# Side-chain substitutions in a nanobody against a phosphopantetheine-binding protein

The site on this phosphopantetheine-binding protein from Myxococcia poses a problem of mixed chemistry. Its helices and loops set aliphatic side chains among arginines, glutamates and histidines, so a binder must cover nonpolar surface without leaving polar groups unpartnered. All structures and outcomes here are computed, and none is measured.

Target sequence: MDEQTIFEAIRRNVLALVPEIPAEQIALDCTLSDLGLNSIDRAEVIVLVMEQLAVSVPVHEFHRGNTIATLVEVIRRYT

Starting nanobody (VHH) sequence: QVQLVESGGGLVQAGGSLRLSCAASGRTISNDIMAWFRQAPGKEREFVAAVDLFGDTDYADSVKGRFTISRDNAKNTVFLQMNSLKPEDTAVYYCAALEFVFSGGRVRLTKYWGQGTQVTVSS

Co-folded model of the target and the binder:
Amino acid sequence: MDEQTIFEAIRRNVLALVPEIPAEQIALDCTLSDLGLNSIDRAEVIVLVMEQLAVSVPVHEFHRGNTIATLVEVIRRYT
Amino acid sequence: QVQLVESGGGLVQAGGSLRLSCAASGRTISNDIMAWFRQAPGKEREFVAAVDLFGDTDYADSVKGRFTISRDNAKNTVFLQMNSLKPEDTAVYYCAALEFVFSGGRVRLTKYWGQGTQVTVSS
Repeated sequence: MDEQTIFEAIRRNVLALVPEIPAEQIALDCTLSDLGLNSIDRAEVIVLVMEQLAVSVPVHEFHRGNTIATLVEVIRRYT
Repeated sequence: QVQLVESGGGLVQAGGSLRLSCAASGRTISNDIMAWFRQAPGKEREFVAAVDLFGDTDYADSVKGRFTISRDNAKNTVFLQMNSLKPEDTAVYYCAALEFVFSGGRVRLTKYWGQGTQVTVSS
């Protein structure tokens, strides 16, 4: 599964949860926390992405400081 | 059966402090995201604070610097220290646990709620 597919899944679910975020602010070099998502929001995005992509990633891989680029890389590793 | 039981609510004057506790039973919460929400009369339930399984915390802007969430995994309990209380903090406070459930190669997020404890801040 390519990185763009994973990125689009993250972006889609962030916008579904917080639709007021301008889409251009959802960038590889920012964290979900930078976009204003709390721990619950971040968990919901990650779980939805894993469900939609049919991947299973151990939750200890997901840290508050992960950039979206790092999240893409982590998720791709388990595809 | 999983239960979350809040305690420590009550009536307090503005500027005062309260410490809420949430005792969990029926499962171990050490791998959960633990959170506090509150609901004032006529308003929607709103996020207050969360602590993840790594100990990292998040707060609503309205409570930053005044409230502190913490957990004690040995006691299976989460706390909310509320300082510099304002009348606007008056609400029912709910404890929540968010469990990651892995089954058959799938993951989902299950939420458990306490029944709430009333906090009333008089001016």

Numbering is sequential along each chain and follows no antibody scheme. Each variant is made from, and compared with, the reference: the best design so far, initially the starting nanobody.

## 1. Position 52 in CDR2

The variant with D to L at position 52 is predicted to bind far more weakly than the reference. Binder D52 only grazes target S39 and R42, yet with leucine the complex cannot be modelled reliably. A branched hydrocarbon may be a poor neighbour for these polar groups.

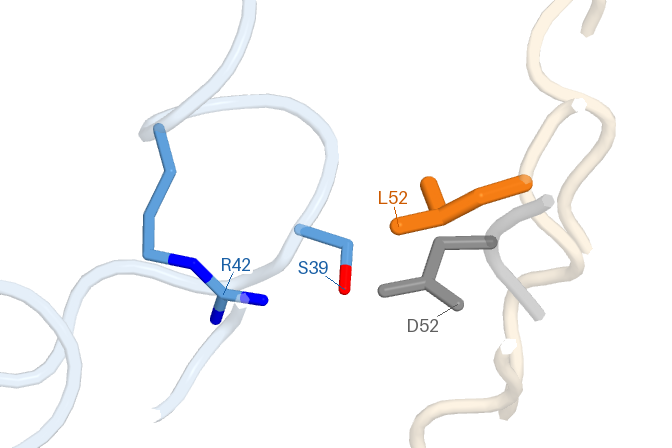
D to L at position 52 beside target S39 and R42, with the old side chain gray, the new one orange and target residues blue. Here and below, any dashes link polar atoms that lie close in one sampled model; the text goes by what most predictions agree on, which may be fewer bonds.

## 2. Position 50 in CDR2

Introducing A to N at position 50 greatly decreases predicted affinity. Binder A50 makes marginal contact with target S39, and the variant has no dependable binding geometry. The space may admit little more than a methyl group.

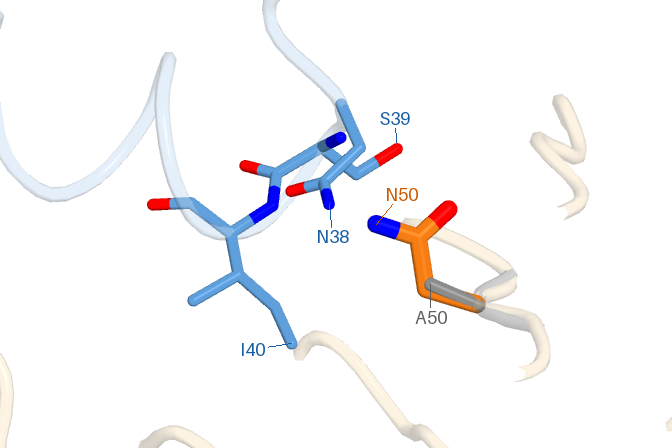
A to N at position 50, overlaid on the reference pose near target N38, S39 and I40.

## 3. Position 56 in CDR2

For D to L at position 56, the predicted outcome is a large loss of affinity. Binder D56 rests against target R64, whereas the leucine variant's placement is uncertain. Leucine plausibly offers the guanidinium group no useful partner.

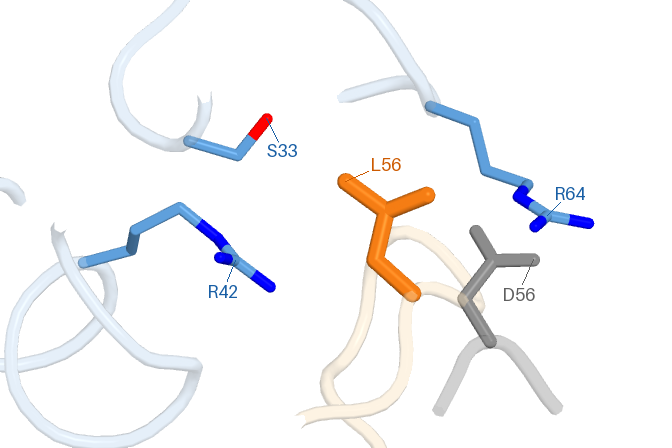
D to L at position 56, with target S33, R42 and R64.

## 4. Position 109 in CDR3

With L to M at position 109, computed binding weakens relative to the reference. Binder L109 lies against helical target residues A43, E44 and V47, and methionine leaves the binding mode unresolved. Both side chains are hydrophobic, which suggests that leucine's branched shape matters.

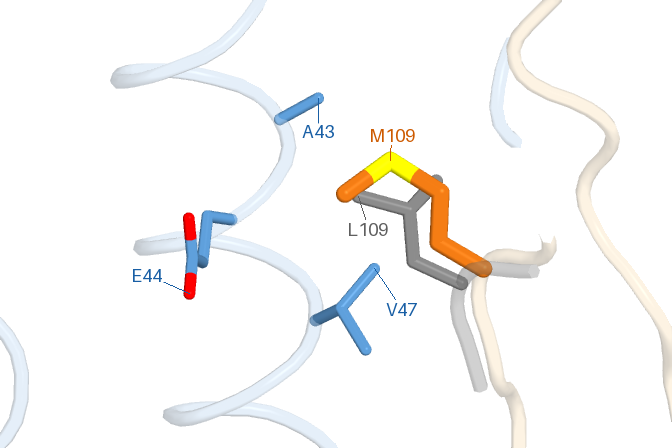
L to M at position 109, facing target A43, E44 and V47.

## 5. Position 50 in CDR2

The variant with A to Y at position 50 is expected to bind much more weakly. Alanine's light touch on target S39 gives way to a complex that cannot be placed with confidence. Since both an amide and an aromatic ring fare badly, crowding is the likely cause.

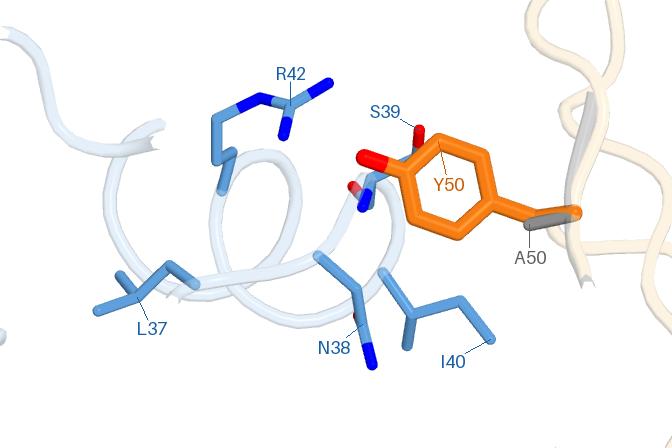
A to Y at position 50, overlaid on the reference pose near target L37, N38, S39, I40 and R42.

## 6. Position 57 in CDR2

Introducing T to G at position 57 increases predicted affinity, and this variant becomes the reference. The backbone hydrogen bond to target R64 persists, as it needs no side chain. Elsewhere, binder R106 gains a salt bridge with target E51, while binder D56 eases away from R64. Glycine's conformational freedom may let the nanobody settle differently.

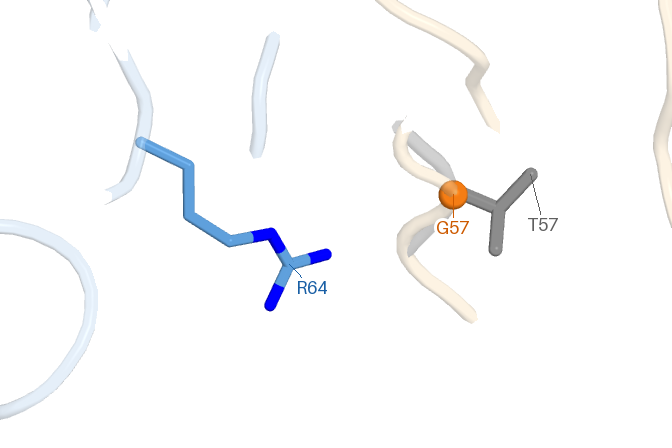
T to G at position 57, beside target R64.

## 7. Position 54 in CDR2

For F to I at position 54, the predicted outcome is a loss of affinity. Binder F54 leans against target H60 and H63, but isoleucine keeps no consistent contact with the target. A flat ring appears to meet these histidines better than a shorter, branched chain does.

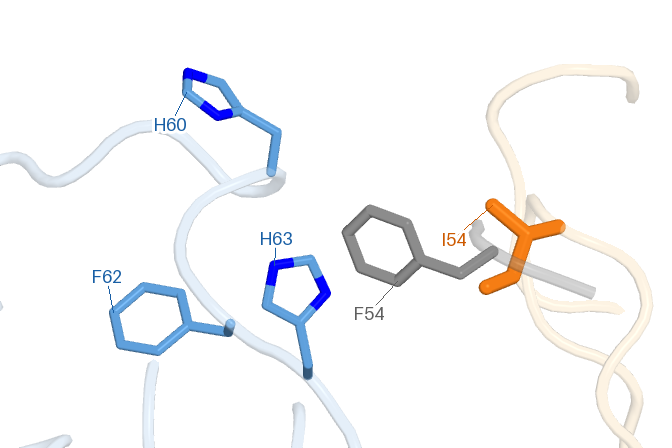
F to I at position 54, near target H60, F62 and H63.

## 8. Position 57 in CDR2

With G to W at position 57, modelled binding weakens. The backbone still hydrogen bonds to target R64, and binder A35 moves against target I40, but the salt bridge between binder R106 and target E51 disappears. That bridge is also absent with threonine, so a side chain here may hinder the arrangement that glycine allows.

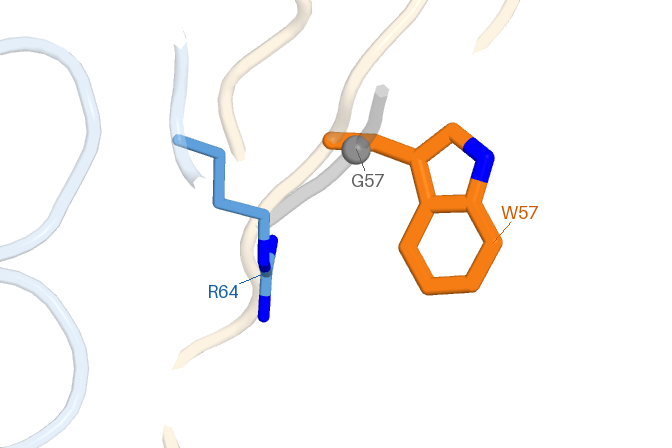
G to W at position 57, beside target R64.

## 9. Position 109 in CDR3

The variant with L to V at position 109 is predicted to bind far more weakly. Leucine covers target A43, E44 and V47, whereas valine yields no trustworthy model of the complex. Valine is one carbon shorter and branches next to the backbone, so it probably cannot fill the same space.

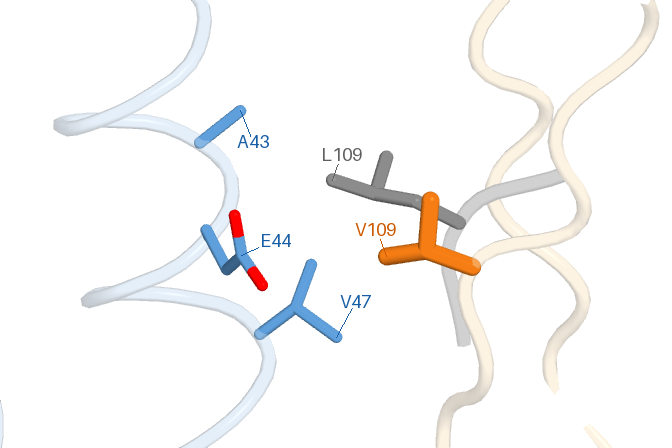
L to V at position 109, facing target A43, E44 and V47.

## 10. Position 35 in CDR1

Introducing A to Y at position 35 sharply decreases predicted affinity. Binder A35 just brushes target I40, and tyrosine leaves the nanobody's placement in doubt. Binder F37, F47 and L98 already surround I40 in the starting design, so another ring probably finds no room.

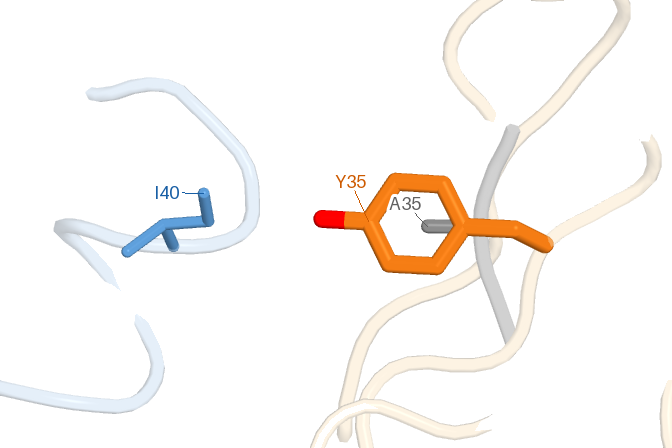
A to Y at position 35, beside target I40.

## 11. Position 56 in CDR2

For D to F at position 56, the predicted outcome is essentially no change in affinity, and the reference stands. Binder D56 now only skims target S39 and R64. Phenylalanine lies against R64, but that arginine loses its hydrogen bond to the binder G57 backbone and its salt bridge with binder D58, so gain and loss may cancel. An aromatic face can pair with a cation, which could explain why phenylalanine is tolerated where leucine, tried on the earlier reference, is not.

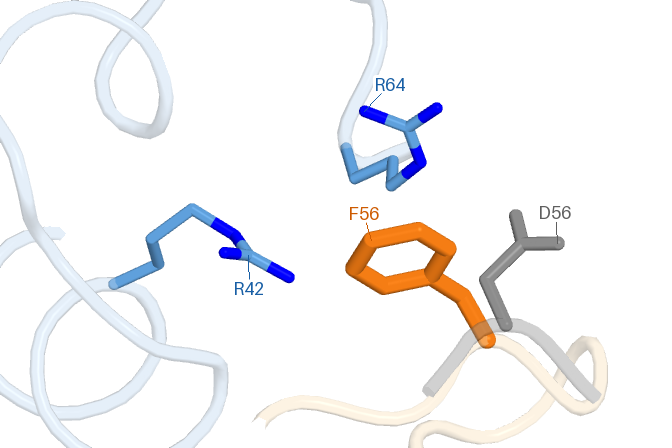
D to F at position 56, with target R42 and R64.

## 12. Position 109 in CDR3

With L to E at position 109, computed binding is greatly weakened, and no reliable complex emerges. Glutamate would replace leucine's nonpolar contact with target A43 and V47 by a charge, probably repelled by target E44.

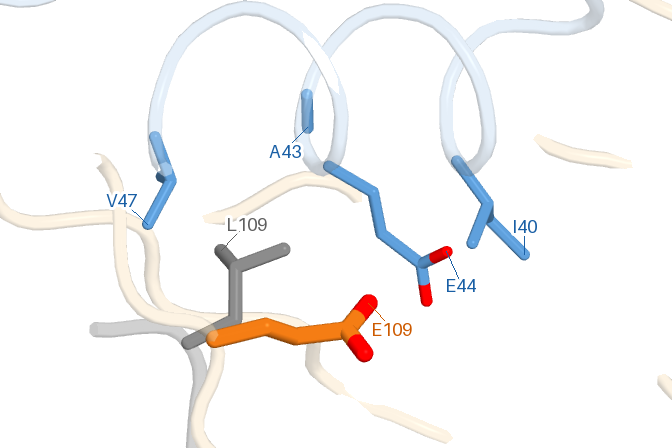
L to E at position 109, overlaid on the reference pose near target I40, A43, E44 and V47.

## 13. Position 109 in CDR3

The variant with L to A at position 109 is expected to bind much more weakly, and its orientation is uncertain. A methyl group presumably leaves target A43, E44 and V47 largely uncovered. Together with methionine, valine and glutamate, this points to a need for leucine's size, shape and hydrophobicity at once.

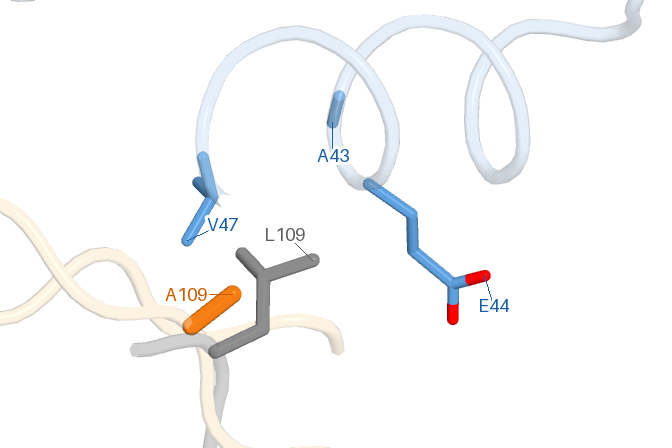
L to A at position 109, facing target A43, E44 and V47.

## 14. Position 52 in CDR2

Introducing D to P at position 52 decreases predicted affinity. Binder D52 sits at the fringe of target S39, R42 and R64, while proline presses against S39 alone. Proline, like leucine, removes a negative charge near the arginines, so the aspartate may contribute electrostatically or support the shape of CDR2.

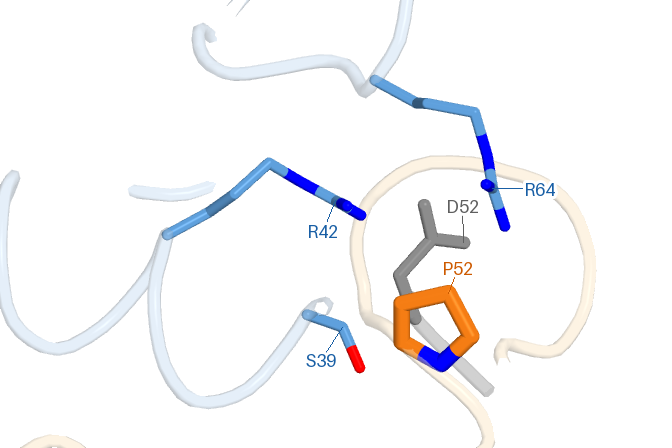
D to P at position 52, with target S39, R42 and R64.

## 15. Position 106 in CDR3

For R to H at position 106, the predicted outcome is a gain of affinity, and this variant becomes the reference. Arginine's salt bridge with target E51 is replaced by a hydrogen bond and close packing from histidine. Binder V107 also comes to lie against E51 and forms a backbone hydrogen bond with it. The shorter side chain may let CDR3 approach the helix more closely.

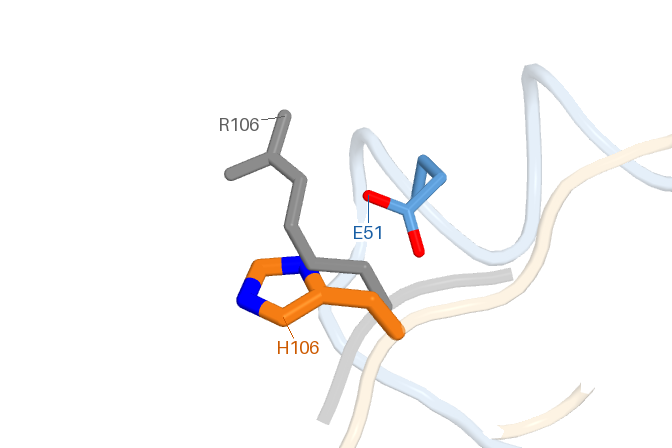
R to H at position 106, beside target E51.

## 16. Position 54 in CDR2

With F to H at position 54, modelled binding improves, and this variant becomes the reference. Histidine keeps the ring contacts with target H60 and H63 while adding hydrogen bonds to H63 and to the target backbone at H60 and F62. Binder L53 now meets H60 and binder D56 returns against target R64, although the binder G57 backbone loses its hydrogen bond. Imidazole seems to supply the flat shape that isoleucine lacks and the polar atoms that phenylalanine lacks.

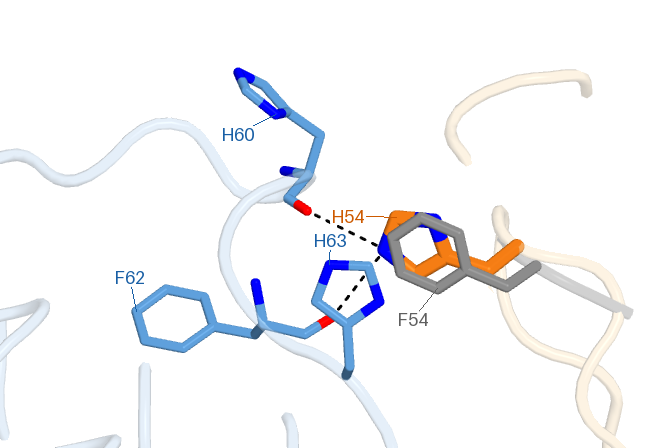
F to H at position 54, near target H60, F62 and H63.

## 17. Position 58 in CDR2

The variant with D to K at position 58 is predicted to bind far more weakly. Binder D58 touches target N38, hydrogen bonds to the side chain and backbone of S39, and forms salt bridges with R42 and R64. Lysine gives no credible complex, probably because it dismantles this network and sets a positive charge beside the arginines.

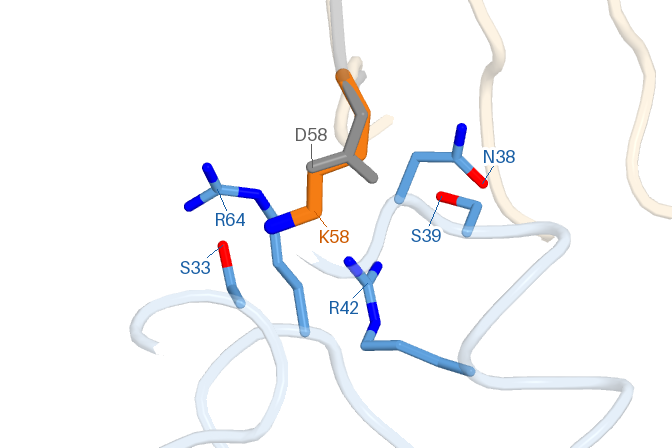
D to K at position 58, overlaid on the reference pose near target S33, N38, S39, R42 and R64.

## The resulting design

The best design is variant 16, which carries T to G at position 57, R to H at position 106 and F to H at position 54. Its interface is modelled with confidence, and it is predicted to bind far better than the starting nanobody.

Final sequence: QVQLVESGGGLVQAGGSLRLSCAASGRTISNDIMAWFRQAPGKEREFVAAVDLHGDGDYADSVKGRFTISRDNAKNTVFLQMNSLKPEDTAVYYCAALEFVFSGGHVRLTKYWGQGTQVTVSS

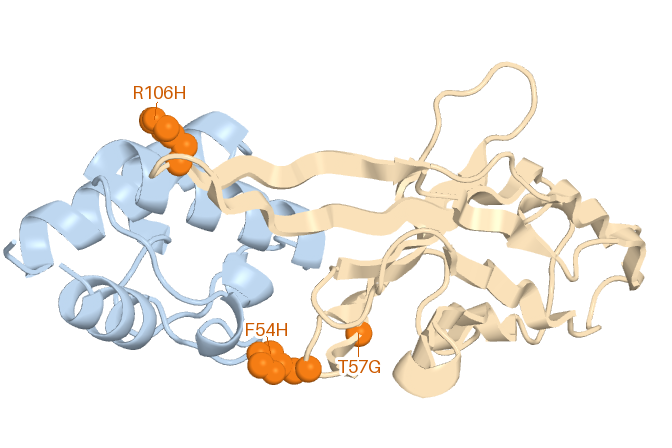
The whole final complex, with the target pale blue, the binder pale orange and side chains that differ from the start as orange spheres.

## What the predictions favor at this site

The predictions favor a binder that combines an acidic anchor with closely fitted nonpolar contacts. Aspartate at binder position 58 serves target S39, R42 and R64, with another aspartate preferred nearby at 52. Leucine at 109 covers target A43, E44 and V47. Binder F37, F47 and L98 enclose target I40, and binder F100, F102 and V107 spread over target V47, M50 and V59, although these binder positions are untested by substitution.

Polar rings are favored at binder position 54, facing target H60 and H63, and at 106, facing target E51. Glycine is the best residue tried at 57, while 56 accepts aspartate or phenylalanine.

The substitutions to avoid are added bulk at binder positions 35 and 50, aliphatic replacements at 52, 54 and 56, tryptophan at 57, charge reversal at 58, and any of the tested replacements for L109. Positions that make only slight contact with this target are not necessarily free to change.